# Minibinder edits against a Marinomonas signal transduction protein

The target is a signal transduction protein from an unclassified Marinomonas, possibly a single domain of it.

Target sequence: MKVSKLMSEDLVTVLMDDELDMIKAIFDTKKFHHLLVVDEKCSKLYGVLSDRDLLKALNPKVFSKVATHDDLACLNIKVHQIMTRKPIVLNEDDLLAKAIALFNEFNLSCLPVLNHEGRPVGILSWRDIIKAMAAA

Starting binder sequence: DHHHDEEEEIEELEELLEEADKILKKYKELYEESKKDPGAPKEVIESFLEHMEELEELRKALEKELEERKKRARREENQ

A model of the two together, with the target as the first chain:
């Protein structure tokens, strides 16, 4: 079974120079676990950013009245400074068996899916696989 | 909270494993019923077998992933 039949096509994307405060707003609004870092045309994938990556970058004191100048500096962090570069990816023609092997080998939560031109066309998670199997 | 995020992933994988088991059980029942029905197309019976095989591999992979994450969580607590 091809990953293109299993993947989610509902991509949430950001640019390399977007800042952490914008990223936090997106996560708060759309309730997703991963976003793709792309160029303005969404023609190339530069990286992946998870909600955990965001949480690690946030200083917990940001929301306190005792926050220092250094505590607030995390809001100016740019996506490219914390994203996973050269993420492990699938091609749309790859089979489910390859995706499962990658999930287990690298303990991944998601896999971006690219077309033959390198354009991001989907994202695949364990949940996406289960949902597709349930619908069959 | 860093601790809660790892627990949430473990819980999600446990839910997905349970969903996989339910789907597999449903396909096993459909397969057994189709074998008893002389009018059932062979293509339909074969399709149930293929889905069962895929679900078995998926279930094993989910169990492996869940076990690995639980091992890491236990080591983290015991530090």
């Amino acid at each position: 079974m091809k990953v293109s039949k299993l993947m989610s096509e509902d991509l949430v994307t950001v640019l390399m120079d977007d800042e952490l405060d914008m990223i936090k707003a997106i996560f708060d609004t759309k309730k997703f676990h991963h976003l793709l870092v792309v160029d303005e045309k969404c023609s190339k994938l530069y990286g992946v950013l998870s909600d955990r990556d965001l949480l690690k970058a946030l200083n917990p004191k940001v929301f306190s009245k005792v926050a220092t100048h250094d505590d607030l500096a995390c809001l100016n962090i740019k996506v490219h400074q914390i994203m996973t570069r050269k993420p492990i990816v699938l091609n749309e023609d790859d089979l489910l068996a390859k995706a499962i092997a990658l999930f287990n080998e690298f303990n991944l939560s998601c896999l971006p899916v690219l077309n033959h031109e390198g354009r991001p066309v989907g994202i695949l998670s364990w949940r996406d696989i289960i949902k597709a199997m349930a619908a069959a | 909270d860093h601790h809660h995020d790892e627990e949430e992933e473990i819980e999600e994988l446990e839910e997905l494993l349970e969903e996989a088991d339910k789907i597999l059980k449903k396909y096993k029942e459909l397969y057994e019923e189709s074998k008893k029905d002389p009018g059932a197309p062979k293509e339909v019976i074969e399709s149930f077998l293929e889905h069962m095989e895929e679900l078995e591999e998926l279930r094993k992979a989910l169990e492996k992933e869940l076990e690995e994450r639980k091992k890491r969580a236990r080591r983290e607590e015991n530090q």

All structures and changes in binding described here are computed predictions, not laboratory measurements.

## E9M and E18A

With E9M and E18A in its first helix, the binder is far less likely to bind, by the model. In the starting design, the parent here, E9 forms a salt bridge with target R52 and a hydrogen bond with target S109, while E18 has no steady contact. The mutant cannot be placed reliably on the target. Methionine's lack of charge is a plausible cause, although E18A may contribute. Neither edit is kept.

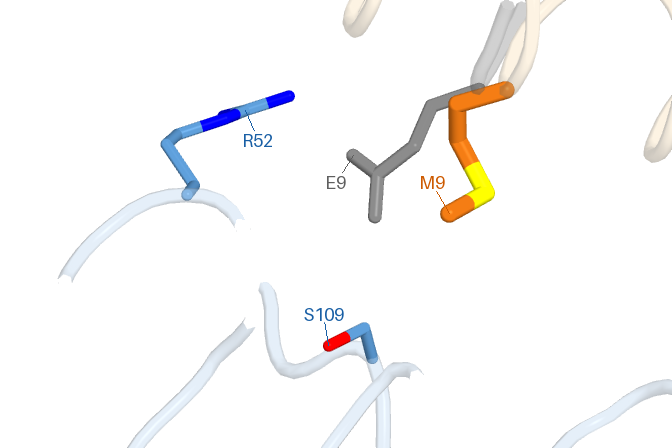
E9M beside target R52 and S109, with the old side chain in gray, the new one in orange and target residues in blue. Throughout, dashed lines are the polar contacts of just the one model drawn; the text counts only contacts that most of the models share.

## L16M and E54L

Predicted affinity is much lower with L16M, in the first helix, and E54L, in the second. M16 touches the same target residues as the leucine: W126, R127 and I130. Binder position 54 moves from target M133 to A97 and I100. Elsewhere, binder H51 reaches M133 and binder E57 bonds to target N104, but binder E65 loses its hydrogen bonds to target N104 and N107, and binder E9 comes near the like-charged target D51. This suggests a less favorable seating, for which either edit could be responsible. Both are dropped.

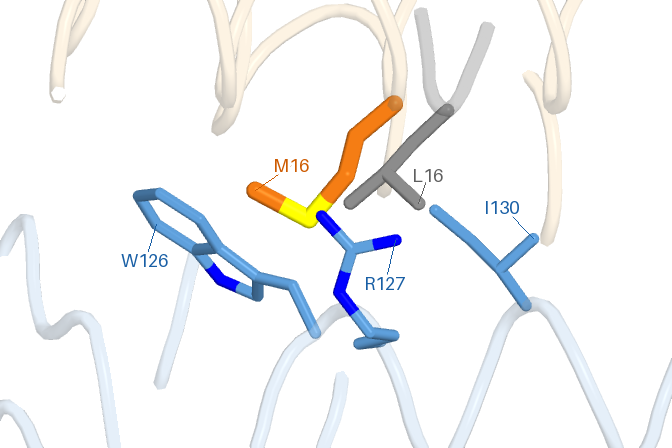
L16M with target W126, R127 and I130.

## A61G

The modelled interface deteriorates sharply with A61G. In the parent, this second-helix alanine rests against target W126 and makes a backbone hydrogen bond with target N104. The mutant has no dependable placement. Glycine removes the methyl group and tends to loosen a helix, either of which might matter in this sequence. The parent is unchanged.

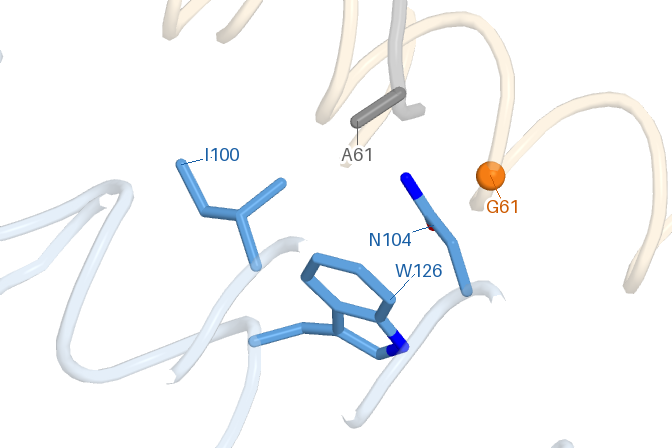
A61G with target I100, N104 and W126.

## K26R

K26R leaves predicted affinity about the same. Neither the lysine nor the arginine at this first-helix position holds a steady contact with the target. A swap that preserves the positive charge and lies outside the interface would be expected to do little. The parent keeps K26.

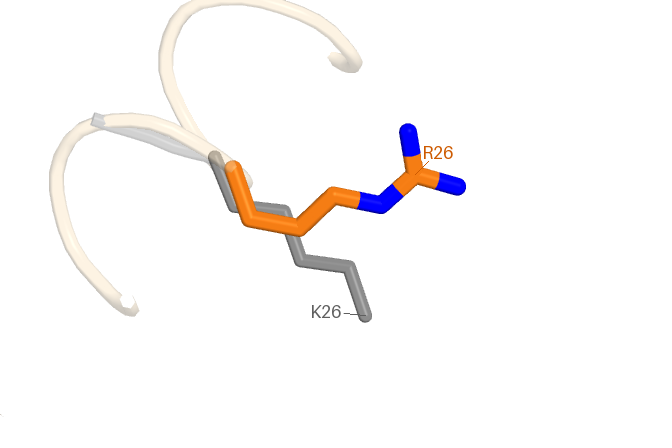
K26R, with no target residue close enough to be drawn.

## E65A and R69K

The mutant carrying E65A and R69K, both in the second helix, is less likely to bind, by the model. Binder E65 makes hydrogen bonds with target N104 and N107 and lies against W126; alanine retains only the W126 contact. Binder R69 sits near the like-charged target R52, whereas K69 just grazes target N107 and S109. Binder L62 gains a contact with target I130. The lost hydrogen bonds probably outweigh any benefit, though the edits are not tested separately. Neither is carried forward.

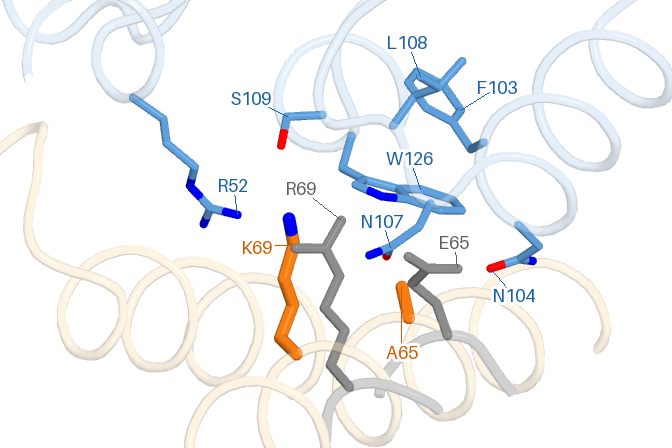
E65A and R69K among target residues including R52, N104, N107, S109 and W126.

## R72E

R72E makes predicted affinity much lower. Binder R72, late in the second helix, only brushes target N107, yet the mutant has no trustworthy position on the target. So light a contact does not explain the result. Reversing the charge might disturb the binder's own helices or the wider electrostatics. R72 stays.

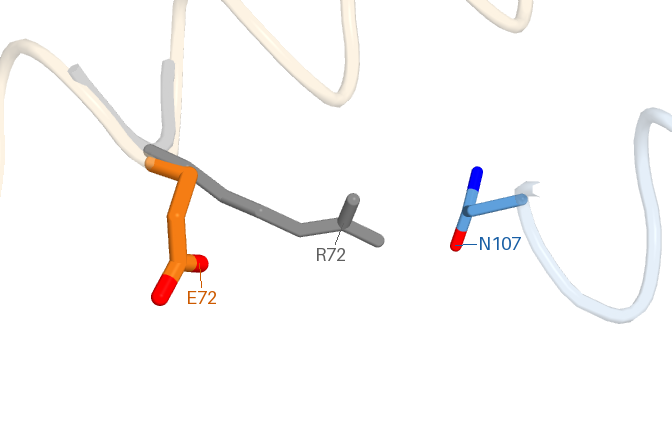
R72E near target N107, with the mutant overlaid on the parent's pose.

## E9L

With E9L alone, the modelled interface deteriorates severely. The parent's glutamate pairs with target R52 and bonds to target S109, and the leucine mutant finds no reliable binding arrangement. Leucine suits a helix but can make neither polar interaction. Because this is a single edit, it shows that replacing E9 is enough to cause a large predicted loss, probably because this site needs a charged partner. The edit is discarded.

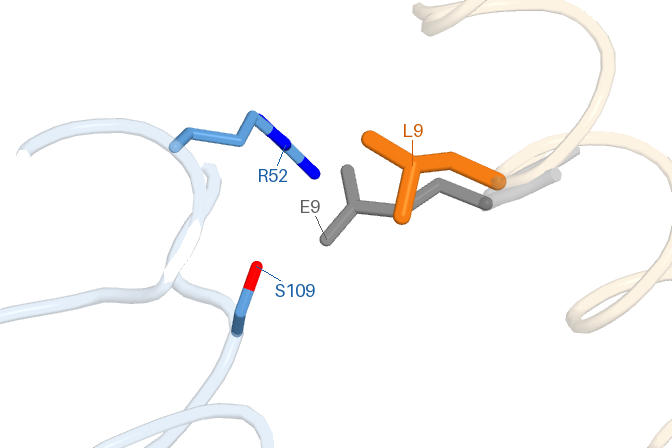
E9L beside target R52 and S109, with the mutant superimposed on the parent's pose.

## E9Q and H51T

By the model, E9Q with H51T leaves the binder much less likely to bind. Glutamine has nearly the shape of glutamate and can form hydrogen bonds, but it cannot make the salt bridge with target R52. Binder H51, in the second helix, has only a glancing contact with target A136. The mutant's placement is uncertain. The result fits a need for negative charge at position 9, although H51T prevents a clean test. The starting design remains the parent.

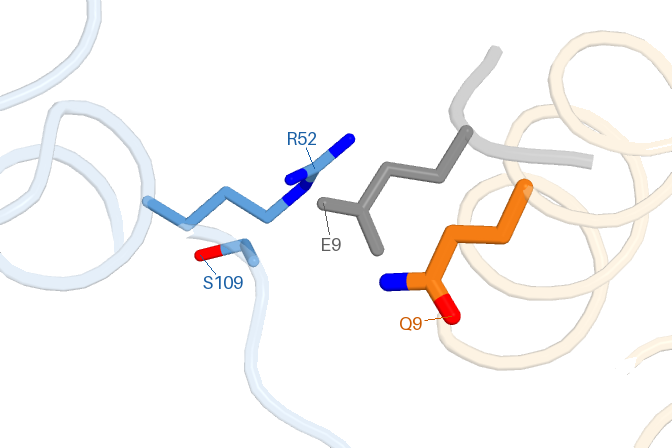
E9Q with target R52 and S109.

## I23L and K64I

Predicted affinity is higher with I23L and K64I. In the first helix, binder I23 touches target A134, while L23 reaches both M133 and A134. In the second, I64 lies against target N104, as the lysine does. Binder E54 also gains a contact with target M1. Leucine favors helices more than isoleucine does and may fit this nonpolar patch better, but the gain cannot be assigned to either edit alone. Both are kept, and this mutant becomes the parent.

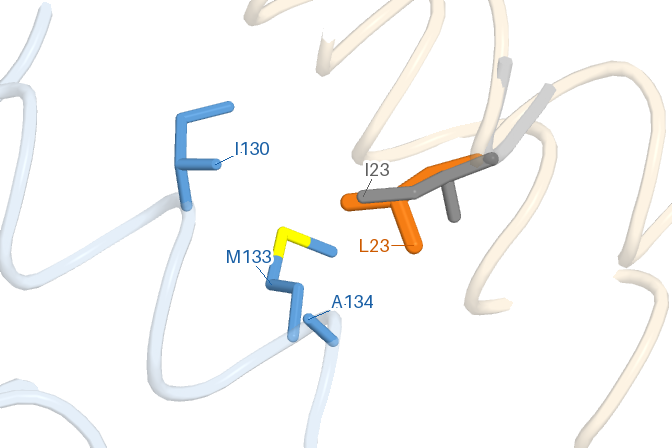
I23L with target I130, M133 and A134.

## A61T

A61T causes a large deterioration of the modelled interface. In the new parent, binder A61 fits against target I100 and W126, with its backbone bonded to target N104. The model cannot settle on a position for the mutant. Threonine is larger and branches close to the backbone, so it may crowd a spot where the helix runs near the target. The parent keeps A61.

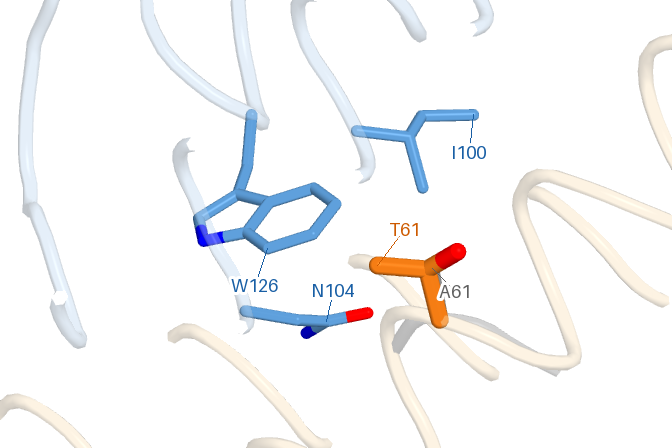
A61T among target I100, N104 and W126, with the mutant overlaid on the parent's pose.

## E15F and L55W

The binder with E15F and L55W is far less likely to bind, by the model. In the parent, E15 on the first helix forms a salt bridge with target R127, and L55 on the second rests on target M133. No dependable complex emerges for the mutant. Phenylalanine gives up the charge pair, and tryptophan may be too bulky for the leucine's place. Either could account for the loss, and both are dropped.

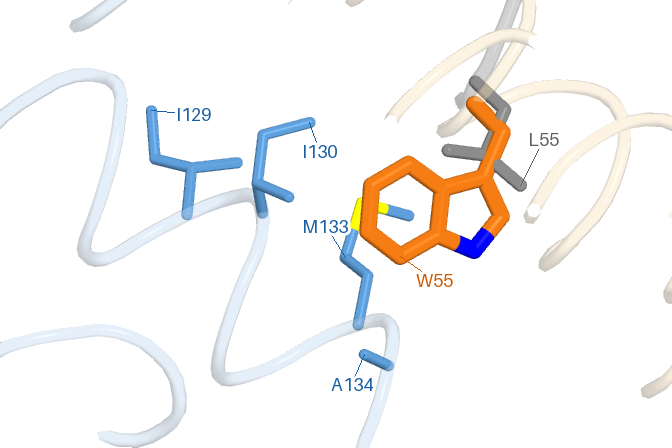
L55W with target I129, I130, M133 and A134, with the mutant set onto the parent's pose.

## R69Y

Predicted affinity falls steeply with R69Y. In the current parent, binder R69 donates a hydrogen bond to the backbone of target N107. The mutant's position on the target is unresolved. A rigid tyrosine ring may be unable to reach that backbone as the long, flexible arginine does. The edit is not kept.

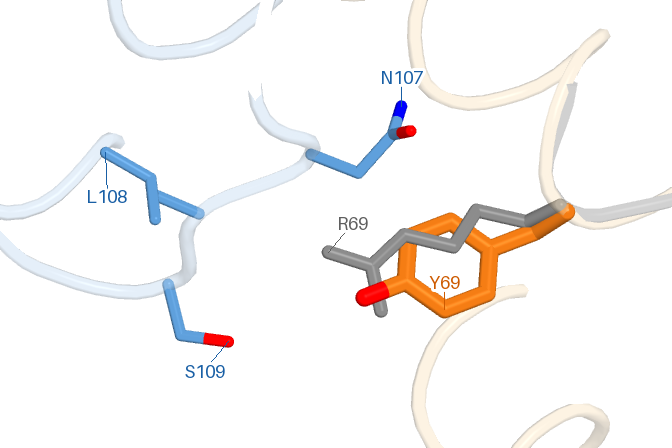
R69Y near target N107, L108 and S109, with the mutant overlaid on the parent's pose.

## E9W

The modelled interface deteriorates heavily with E9W. Binder E9 still forms its salt bridge with target R52 in this parent, and the mutant cannot be docked with any certainty. Tryptophan can stack against arginine, but there is no sign that this compensates here. Like methionine, leucine and glutamine, it lacks the negative charge, which is the simplest explanation for all these results. E9 stays.

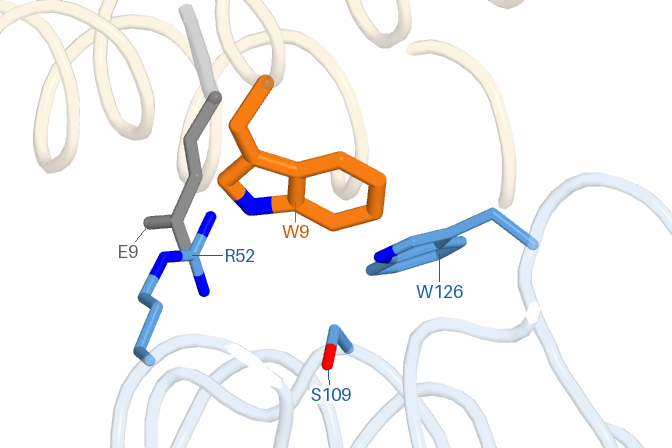
E9W with target R52, S109 and W126.

## D5T

With D5T, the binder is about as likely to bind as the parent, by the model. D5, early in the first helix, lies against target R52 and makes a backbone hydrogen bond with it; T5 only skims that residue. Binder E6 picks up a salt bridge with R52, binder H2 meets target F27, and binder R72 approaches the like-charged R52. Binder E19 loses its salt bridge with target R127, and binder E65 its hydrogen bond with target N104. The gains and losses appear to cancel, and the parent is retained.

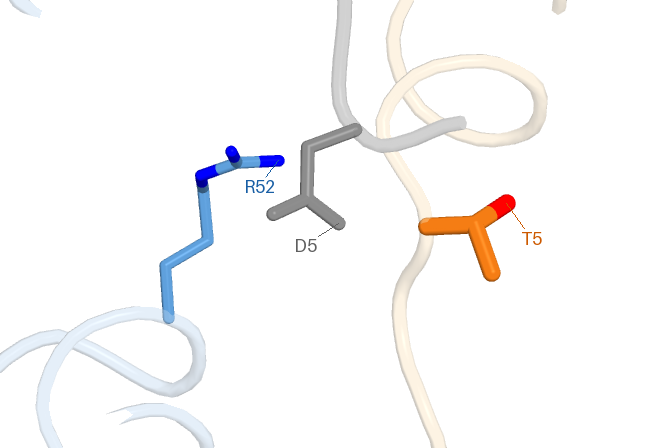
D5T beside target R52.

## E19R

E19R gives a much lower predicted affinity. In the parent's first helix, E19 pairs with target R127 and touches target I130. The mutant has no reliable placement. Since that salt bridge disappears in the D5T mutant with little net effect, the larger problem here may be the introduction of a positive charge facing R127. The edit is discarded.

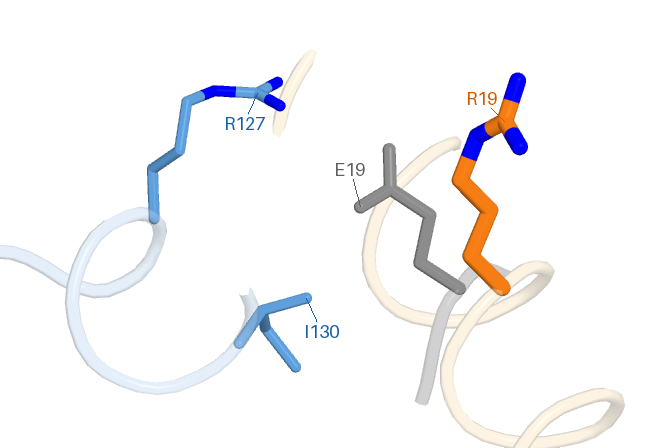
E19R with target R127 and I130, with the mutant superimposed on the parent's pose.

## E12W and E19D

Together, E12W and E19D make the binder much less likely to bind, by the model. Both first-helix glutamates form salt bridges with target R127 in the parent, and E19 also touches target I130. The model is unsure where the mutant sits. Tryptophan removes a charge and adds bulk, while aspartate keeps the charge but has a shorter reach and suits a helix less well. Their effects cannot be separated, and neither is carried forward.

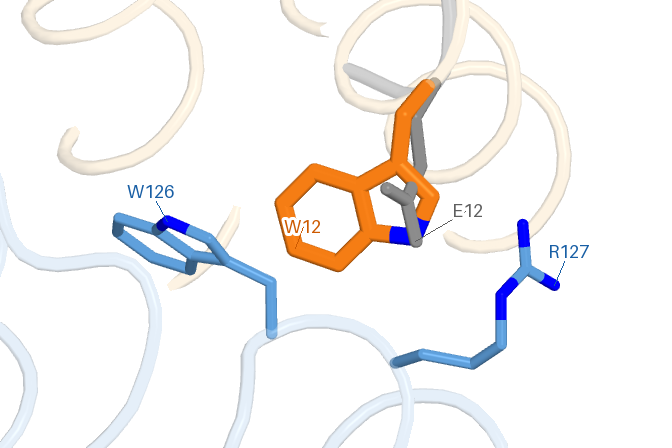
E12W beside target W126 and R127, with the mutant overlaid on the parent's pose.

## A61G

Made in the parent that carries I23L and K64I, A61G improves the modelled interface. Binder G61 gives up the alanine's contacts with target I100 and W126 but keeps the backbone hydrogen bond with target N104, and binder E57 gains a contact with target A97. Removing the methyl group may let the helix settle differently in this background. The same edit causes a large predicted loss in the starting design, so its effect depends on I23L, K64I or both, in a way the contacts do not explain. The edit is kept.

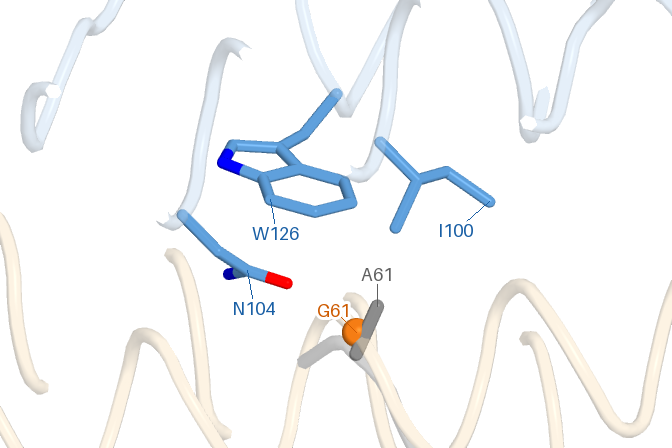
A61G with target I100, N104 and W126.

## The resulting design

The best design overall carries I23L, A61G and K64I. Its predicted affinity is much higher than that of the starting design, and the model is confident in its interface.

Final binder sequence: DHHHDEEEEIEELEELLEEADKLLKKYKELYEESKKDPGAPKEVIESFLEHMEELEELRKGLEIELEERKKRARREENQ

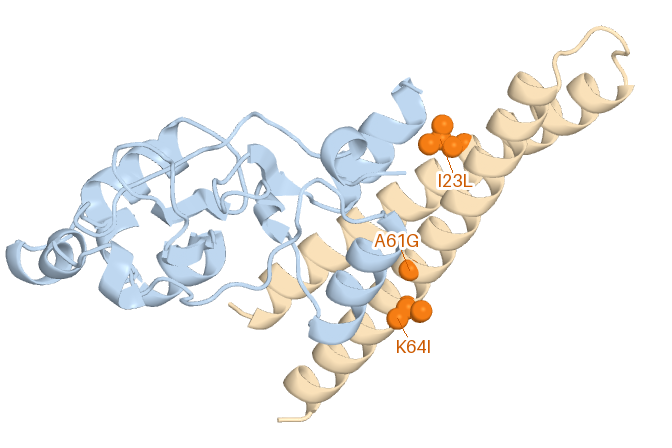
The whole final complex, with the target in pale blue, the binder in pale orange and side chains that differ from the start as orange spheres.

## What the predictions favor against this target

The predictions favor acidic side chains facing the target's arginines. Binder E9 pairs with R52, and every mutant with an uncharged replacement fares far worse. Binder E12, E15 and E19 gather around R127, although only position 19 is tested alone.

The nonpolar center of the modelled interface is carried by binder leucines. L13, L16, L58 and L62 cover target W126, with L16 and L58 also reaching I130, while L23 and L55 meet M133. Most of these are supported by their contacts rather than by isolated edits.

Near target N104 and N107, the model favors hydrogen bonds from binder E65, R69 and the backbone of position 61. That position appears to need a very small residue: alanine in the starting design, and glycine once L23 and I64 are present. Binder D5 and K26 tolerate the substitutions tried.

The predictions argue against removing the charge at binder position 9, reversing it at 19 or 72, and placing threonine at 61 or tyrosine at 69. Every mutant that introduces an aromatic residue has much lower predicted affinity, though some carry another edit as well. An edit's modelled effect can reverse between parents, so it is worth rechecking after the sequence changes.